Designing a nanobody against ribosomal protein bS20

The target is small ribosomal subunit protein bS20 from Acidiphilium cryptum: MANIASAQKRIRQTLVRTARNKARRSRVHSFIRKVEEAIATGNHIEARTAFIAAQPELQRAVTKGVLKANTASRKLSRLSARVKALSASA

The starting binder is a nanobody (VHH): QVQLQESGGGLVQPGGSLRLSCAASGSIAGIPILGWYRQPPGKQREWVATILDNGETFYADSVKGRFAISRDNAKNTVYLQMNDLKPEDTAVYYCNAGYGRRASWGQGTQVTVSS

Backbone model:
């Protein structure tokens, strides 16, 4: 089989999927980072707002296949505990 | 692969209550993330509530204090208790289960809150 056009099409489709998956992972990490930054400032309201925004993004990452459900569950639980600790100190 | 089916929707007056059920075709005991979403008329689907396999629950600000998510592993069912319903809660409600690197969605159940 010497169909160079078919092979080049498959390469292009793989590159698009790879870039899309990298963008999806980067998106969810950006939401997690915003939670961590808000926690570091000690501002409970800001941290809770960021955490609420991150929840659906972590679940969406699982739905899109770029994050395992167990990983998302553990991350949500750990972030929640840190955000709650800020309100307990207030 | 887990199949999900919602039930319990209906027409209710403001201030009323409904309990939604989401029956799973298999065991939910090992499913790390279960949740409810809703799609209001003419709007995008939005997150409502999550329950983790360790029992922790999380809620969108718009429903916190009014809605309660729970799971009954013996019945393989997820619930959403909705109290003090408001017209803005009108939507199709979907159950979601995240496991592995995938998710299952139900077909949805209509909730209408109308005076």
């Amino acid at each position: 089989m010497a169909n160079i056009a078919s092979a080049q099409k498959r390469i292009r489709q793989t590159l698009v999927r790879t870039a899309r998956n990298k963008a999806r992972r980067s998106r969810v990490h950006s939401f997690i980072r915003k939670v961590e930054e808000a926690i570091a400032t000690g501002n409970h309201i800001e941290a809770r707002t960021a955490f609420i925004a991150a929840q659906p993004e972590l679940q969406r990452a699982v739905t899109k296949g770029v994050l395992k459900a167990n990983t998302a569950s553990r991350k949500l639980s750990r972030l929640s505990a840190r955000v709650k600790a800020l309100s307990a100190s207030a | 692969q887990v199949q999900l089916q919602e039930s319990g929707g209906g027409l209710v007056q403001p201030g009323g209550s409904l309990r939604l059920s989401c029956a799973a075709s298999g065991s939910i005991a090992g499913i790390p993330i279960l949740g409810w979403y809703r799609q209001p008329p003419g709007k995008q689907r939005e997150w409502v509530a999550t329950i983790l396999d360790n029992g922790e629950t999380f809620y969108a600000d718009s429903v916190k204090g009014r809605f309660a998510i729970s799971r009954d592993n013996a019945k393989n069912t997820v619930y959403l208790q909705m109290n003090d319903l408001k017209p803005e809660d009108t939507a199709v409600y979907y159950c979601n289960a995240g496991y592995g690197r995938r998710a299952s969605w139900g077909q949805g159940t209509q909730v209408t809150v109308s005076s």

The site spans two helical stretches of the target, Arg48 to Thr63 and Ala69 to Lys84, and the intervening loop at Gly65 to Lys68. It mixes nonpolar residues, such as Phe51, Val62 and Leu76, with hydrogen-bonding ones, such as Gln59, Ser73 and Ser77. The binder's CDR1 loop sits near target Ala69, CDR2 reaches across both helices, and CDR3 meets the connecting loop. Residues are numbered sequentially along each chain, without an antibody numbering scheme.

All structures and binding outcomes here are predictions, with no experimental measurements behind them. Each mutant is made from the working design, the best so far, and compared with it.

1. Which binds more strongly, the starting design or a mutant with proline 32 to leucine, leucine 52 to isoleucine and glutamate 56 to aspartate? The starting design, by a wide predicted margin. Its CDR1 Pro32 rests on target Ala69 and Asn70, while in CDR2, Leu52 covers target Ser73, Leu76 and Ser77, and Glu56 hydrogen-bonds to that last serine. The shorter aspartate might not reach, but the mutant cannot be placed reliably, so the cause stays open.

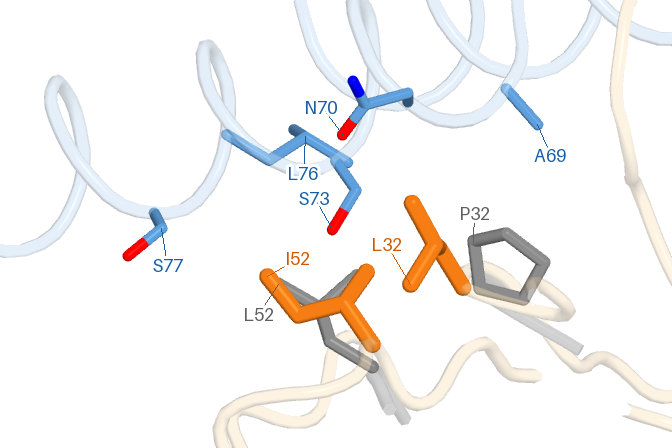
Leucine 52 to isoleucine and proline 32 to leucine, with old side chains gray, new ones orange, and target Ala69, Asn70, Ser73, Leu76 and Ser77 blue. The close-ups each come from a single predicted structure, whose polar contacts are dashed; the text follows the consensus of the predictions, so the two can differ.

2. Do you think threonine 50 to serine, tyrosine 59 to phenylalanine and glycine 98 to asparagine leave the target more firmly bound? No, far less firmly, by prediction. Binder Thr50 hydrogen-bonds to and leans against target Gln59, whereas the other positions only graze the target. Serine keeps the hydroxyl but lacks a methyl group, which may matter, though no dependable structure confirms it.

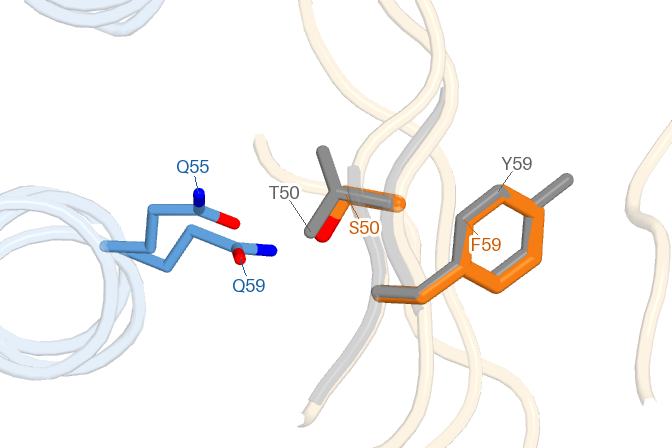
Threonine 50 to serine and tyrosine 59 to phenylalanine, overlaid on the earlier pose near target Gln55 and Gln59.

3. Are leucine 52 to phenylalanine, aspartate 53 to glycine and alanine 103 to asparagine likely to harm binding? Yes, the predicted harm is large. Binder Asp53 hydrogen-bonds to target Ser73, and Ala103 in CDR3 touches target Thr63. Glycine removes a polar side chain while the other mutations add bulk, but the mutant's placement is too uncertain to assign blame.

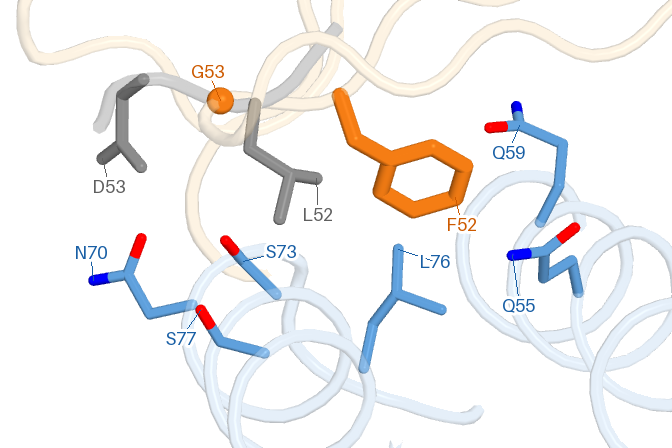
Leucine 52 to phenylalanine and aspartate 53 to glycine, near target Ser73, Leu76 and Ser77.

4. Is binding gained or reduced with tyrosine 59 to leucine and arginine 101 to phenylalanine? Predicted binding is reduced. Arg101 in CDR3 lies along target Gly65 and Lys68 and hydrogen-bonds to the glycine's backbone. A phenylalanine side chain cannot make that bond, although without a trustworthy pose this is only a possible contributor.

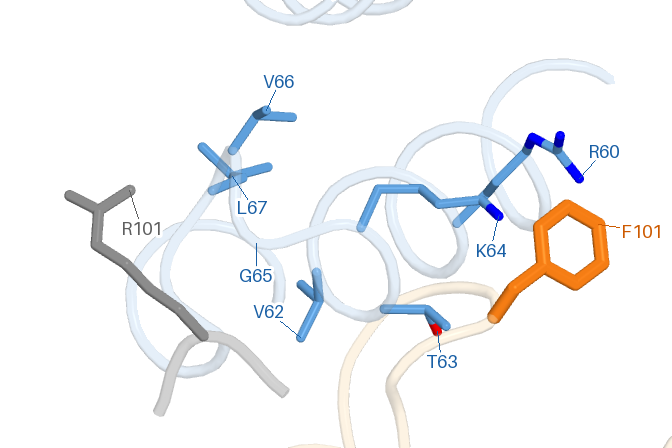
Arginine 101 to phenylalanine, overlaid on the earlier pose near target Gly65, Val66 and Leu67.

5. True or false: phenylalanine 58 to proline with arginine 101 to threonine would favor binding? False; they are predicted to disfavor it heavily. Phe58 in CDR2 nestles among target Phe51, Gln55, Leu76 and Ser80, bridging the helices. No clear bound arrangement emerges, but losing this aromatic bridge is a plausible cause.

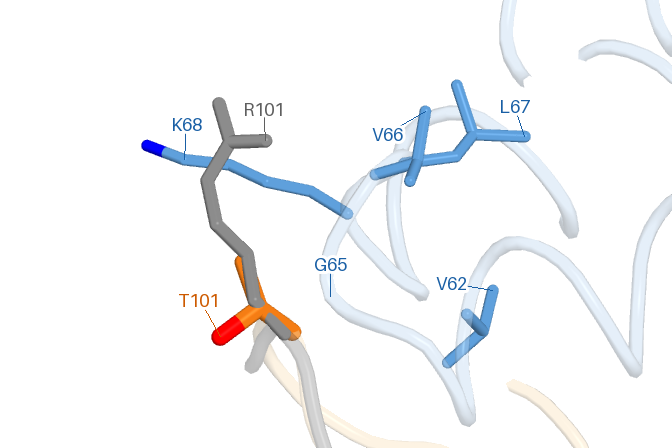
Arginine 101 to threonine, beside target Val62 and Gly65 to Lys68.

6. Would leucine 52 to isoleucine and aspartate 53 to leucine make the nanobody bind any differently? No, predicted binding is essentially unchanged, and the starting design stays. Binder Ile52 keeps leucine's neighbors, while Leu53 gives up the hydrogen bond to target Ser73. Binder Arg102 loses its backbone bond to target Val62, but binder Glu56 gains a hydrogen bond to target Ser80 and a salt bridge to Lys84, perhaps compensating.

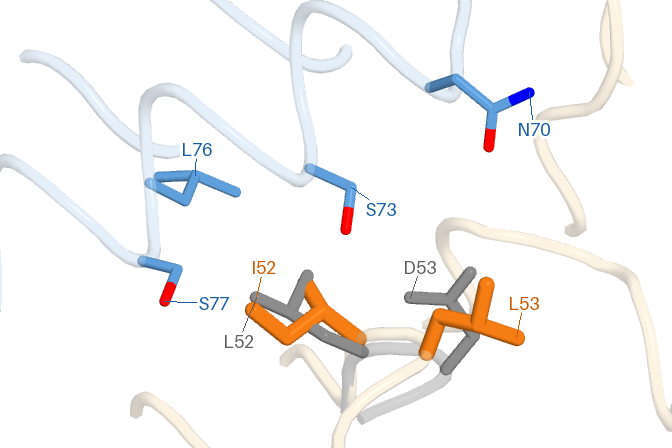
Leucine 52 to isoleucine and aspartate 53 to leucine, near target Asn70, Ser73, Leu76 and Ser77.

7. How would you rank isoleucine 33 to methionine, glycine 100 to lysine and arginine 101 to tyrosine against the working design? The mutant is predicted to bind more strongly and becomes the working design. Met33 in CDR1 trades target Gln59 for Val62 and Ala69. Binder Tyr101 spreads along the target loop, adding Val66 and Leu67, and binder Lys100 keeps the backbone hydrogen bond to target Ala69. Broader nonpolar contact may outweigh losses in CDR2, but no single mutation can take the credit.

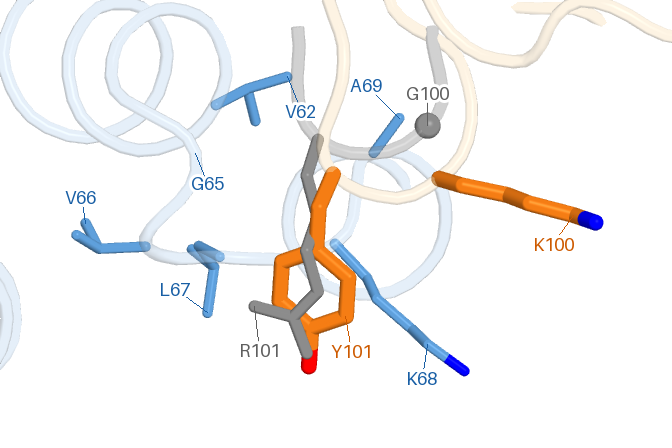
Arginine 101 to tyrosine and glycine 100 to lysine, along target Gly65 to Ala69.

8. Would you expect a firmer hold from methionine 33 to isoleucine, glycine 98 to leucine and tyrosine 101 to arginine? Yes, the modelled hold is firmer, and this mutant is carried forward. Positions 33 and 101 revert, leaving only Leu98 and Lys100 different from the start. Leu98 in CDR3 presses against target Gln59 and Val62, plausibly filling space that glycine leaves empty. Binder Tyr37, in the framework, gains a hydrogen bond to target Gln59, and binder Asp53 regains its bond to target Ser73.

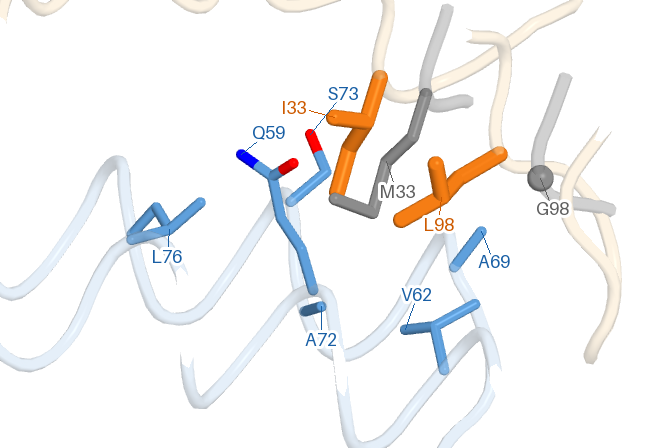
Methionine 33 to isoleucine and glycine 98 to leucine, near target Gln59, Val62, Ala69 and Ala72.

9. Is harm likely from phenylalanine 58 to tryptophan and lysine 100 to leucine? Yes, predicted binding weakens. Binder Trp58 reaches target Arg48, Val83 and Lys84 but leaves Gln55 and Leu76, while binder Leu100 preserves the backbone bond. The larger ring may sit less well between the helices, or the lysine may be missed. Touching more residues need not improve a design.

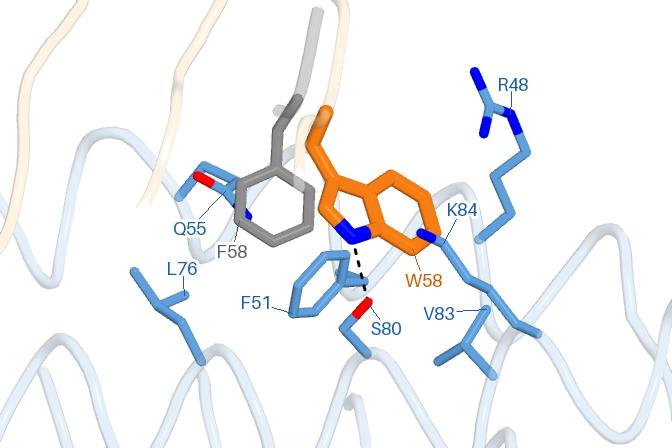
Phenylalanine 58 to tryptophan, among target Arg48, Phe51, Gln55, Leu76, Ser80 and Lys84.

10. Does binding rise or fall with leucine 52 to isoleucine and aspartate 53 to asparagine? It is predicted to rise, and both mutations join the working design. Binder Ile52 touches target Ser73 and Ser77 but no longer Leu76, and binder Asn53 keeps the hydrogen bond to target Ser73. These contacts do not explain the gain. Mutant 6, with leucine at 53, hints that a neutral polar group helps there, though its background differs.

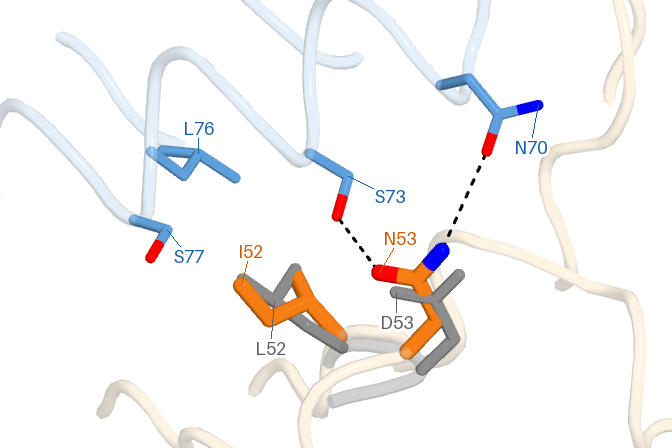
Leucine 52 to isoleucine and aspartate 53 to asparagine, near target Ser73, Leu76 and Ser77.

11. True or false: isoleucine 33 to threonine, leucine 98 to asparagine and tyrosine 99 to glutamine would favor binding? False; computed binding is far weaker. Binder Ile33 and Leu98 both lean on target Gln59 and cover its neighbors at the site, Ala72 and Val62 respectively. Polar replacements probably suit this patch poorly, although the mutant yields no reliable complex to inspect.

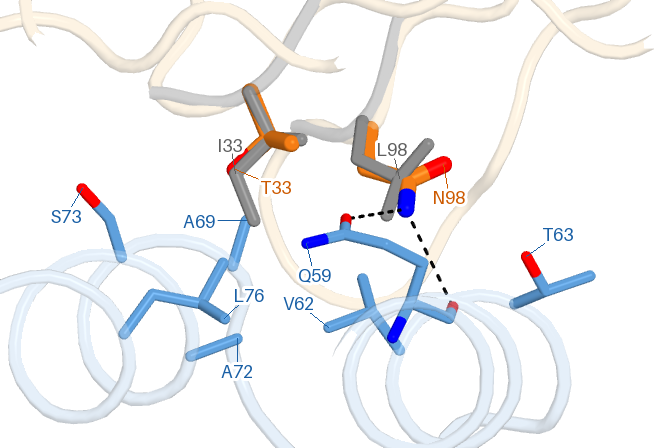
Isoleucine 33 to threonine and leucine 98 to asparagine, near target Gln59, Val62 and Ala72.

12. Would proline 32 to valine and tyrosine 59 to valine change binding at all? Yes, it is predicted to weaken. Binder Val32 still meets target Ala69 and Asn70, and binder Val59, like the tyrosine, only brushes target Ile52. The contacts offer no explanation; these residues may instead help shape the binder's loops.

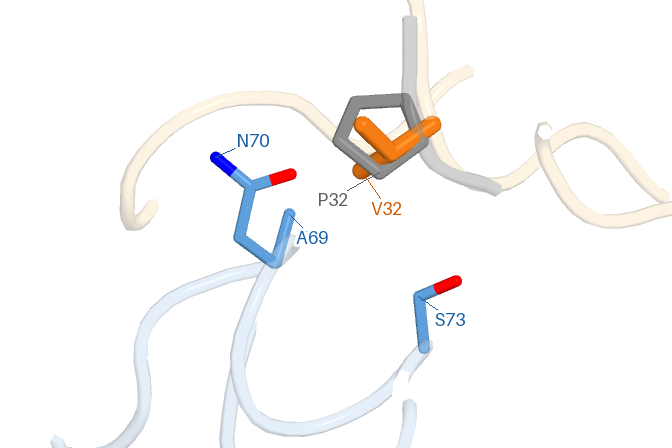
Proline 32 to valine, beside target Ala69, Asn70 and Ser73.

13. Which ranks higher, the working design or a mutant with proline 32 to tyrosine and isoleucine 52 to serine? The working design is predicted to bind far more strongly. Binder Tyr32 adds contact with target Ser73, but the small Ser52 hardly reaches the helix. Binder Asn53 and Asn54 also lose their hydrogen bonds to target Ser73 and Ser77, suggesting that an aliphatic side chain at 52 helps seat its polar neighbors.

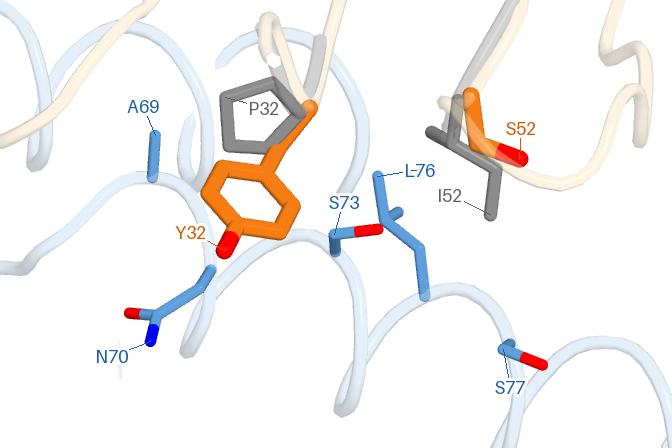
Proline 32 to tyrosine and isoleucine 52 to serine, near target Ala69, Asn70, Ser73 and Ser77.

14. Do you suppose threonine 50 to arginine, phenylalanine 58 to tyrosine and tyrosine 59 to phenylalanine tighten the hold on the target? No, the predicted hold is much looser. Arginine is far longer than the threonine that bonds to target Gln59, and tyrosine adds a hydroxyl to the ring beside target Phe51 and Leu76. Either could crowd the interface, but the bound geometry is unresolved.

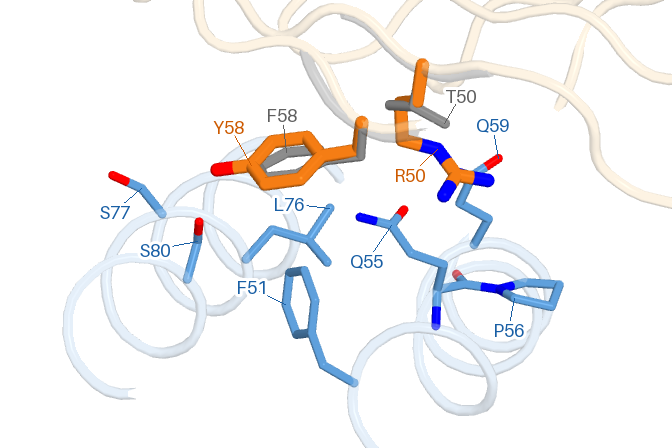
Phenylalanine 58 to tyrosine and threonine 50 to arginine, overlaid on the earlier pose near target Phe51, Gln59 and Leu76.

15. Are proline 32 to histidine, lysine 100 to glycine and arginine 101 to tyrosine likely to hurt? Yes, modelled binding drops. Binder His32 and Gly100 keep the existing contacts, while Tyr101 exchanges the hydrogen bond to target Gly65 for contact with Val66 and Leu67. The same tyrosine appears in the improved mutant 7, so the cost may lie in losing proline or lysine, though the contacts do not show why.

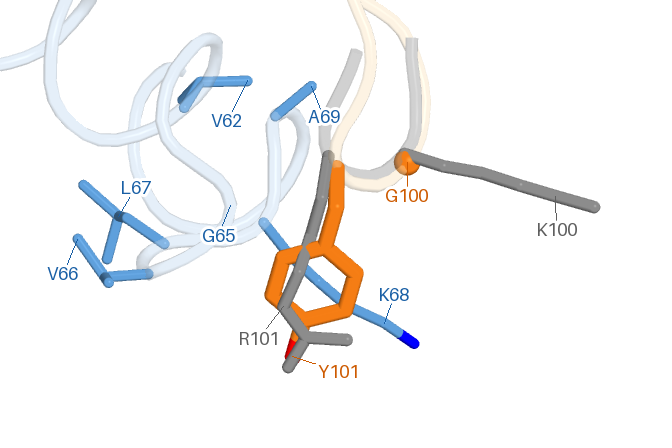
Arginine 101 to tyrosine and lysine 100 to glycine, along target Gly65 to Ala69.

16. Is binding gained or lost with phenylalanine 58 to tyrosine, leucine 98 to tryptophan and lysine 100 to leucine? The prediction is a large loss. Tryptophan may be too bulky for leucine's place against target Gln59 and Val62. However, the other mutations each appear in earlier weakened mutants, and there is no credible pose to separate their effects.

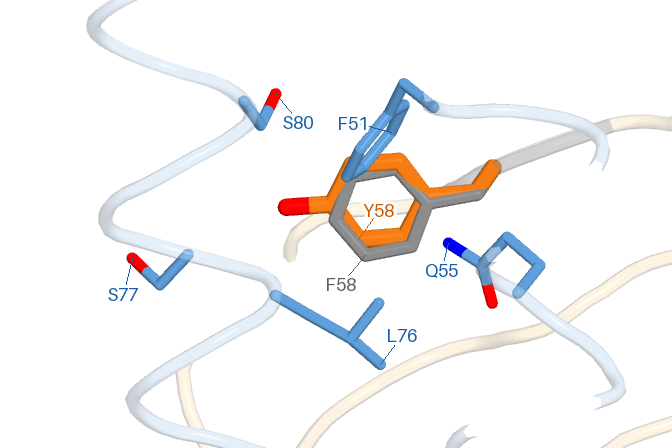
Phenylalanine 58 to tyrosine, overlaid on the earlier pose among target Phe51, Gln55, Leu76 and Ser80.

17. True or false: isoleucine 52 to leucine, asparagine 53 to leucine and glutamate 56 to serine would favor binding? False; they are expected to disfavor it. Binder Leu52 recovers target Leu76, but binder Leu53 drops the hydrogen bond to target Ser73. The short Ser56 forfeits glutamate's hydrogen bond to target Ser77 and its salt bridge to Lys84. Leu53 is tolerated in mutant 6, where glutamate remains, so the combined polar losses may be what matters.

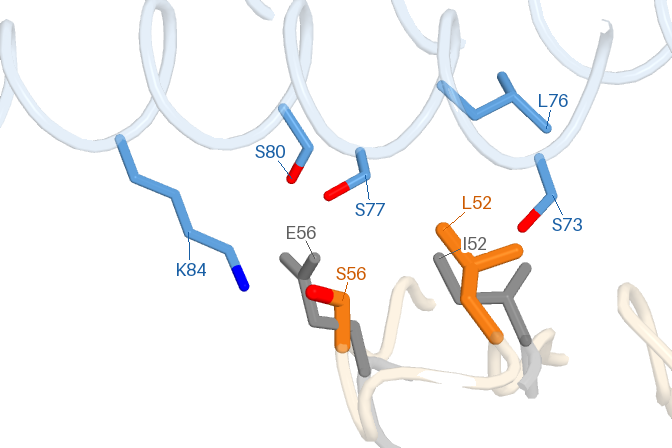
Isoleucine 52 to leucine and glutamate 56 to serine, near target Ser73, Leu76, Ser77 and Lys84.

The best design overall is mutant 10: QVQLQESGGGLVQPGGSLRLSCAASGSIAGIPILGWYRQPPGKQREWVATIINNGETFYADSVKGRFAISRDNAKNTVYLQMNDLKPEDTAVYYCNALYKRRASWGQGTQVTVSS

It carries leucine 52 to isoleucine, aspartate 53 to asparagine, glycine 98 to leucine and glycine 100 to lysine. It is predicted to bind far better than the start, and its interface is modelled with confidence.

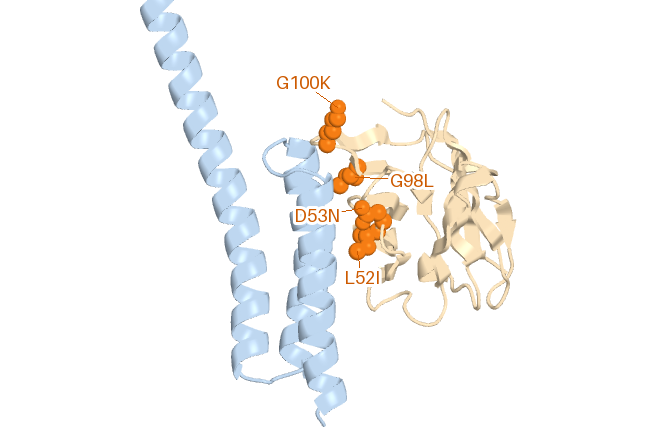
The final complex, with the target pale blue, the binder pale orange and side chains that differ from the start as orange spheres.

For this target, the predictions favor well-fitted nonpolar side chains on the binder: Phe58 between target Phe51 and Leu76, Leu98 against target Val62, Ile33 by target Ala72, Ile52 along target Ser73 and Ser77, and Pro32 over target Ala69. They also favor polar partners around these. Binder Tyr37 and Thr50 hydrogen-bond to target Gln59, binder Asn53, Asn54 and Glu56 engage target Ser73 and Ser77, and the binder's acidic Glu56 and Asp61 pair with target Lys84 and Arg48. In CDR3, lysine is favored at 100, although its bond comes from the backbone, and either arginine or tyrosine at 101 can line the target loop.

Because the mutations come in groups, the warnings are tentative. The predictions lean against replacing binder Pro32, Thr50 or Phe58, putting polar residues at 33 or 98, using a large aromatic at 52 or 98, and shortening the side chains at 52 or 56.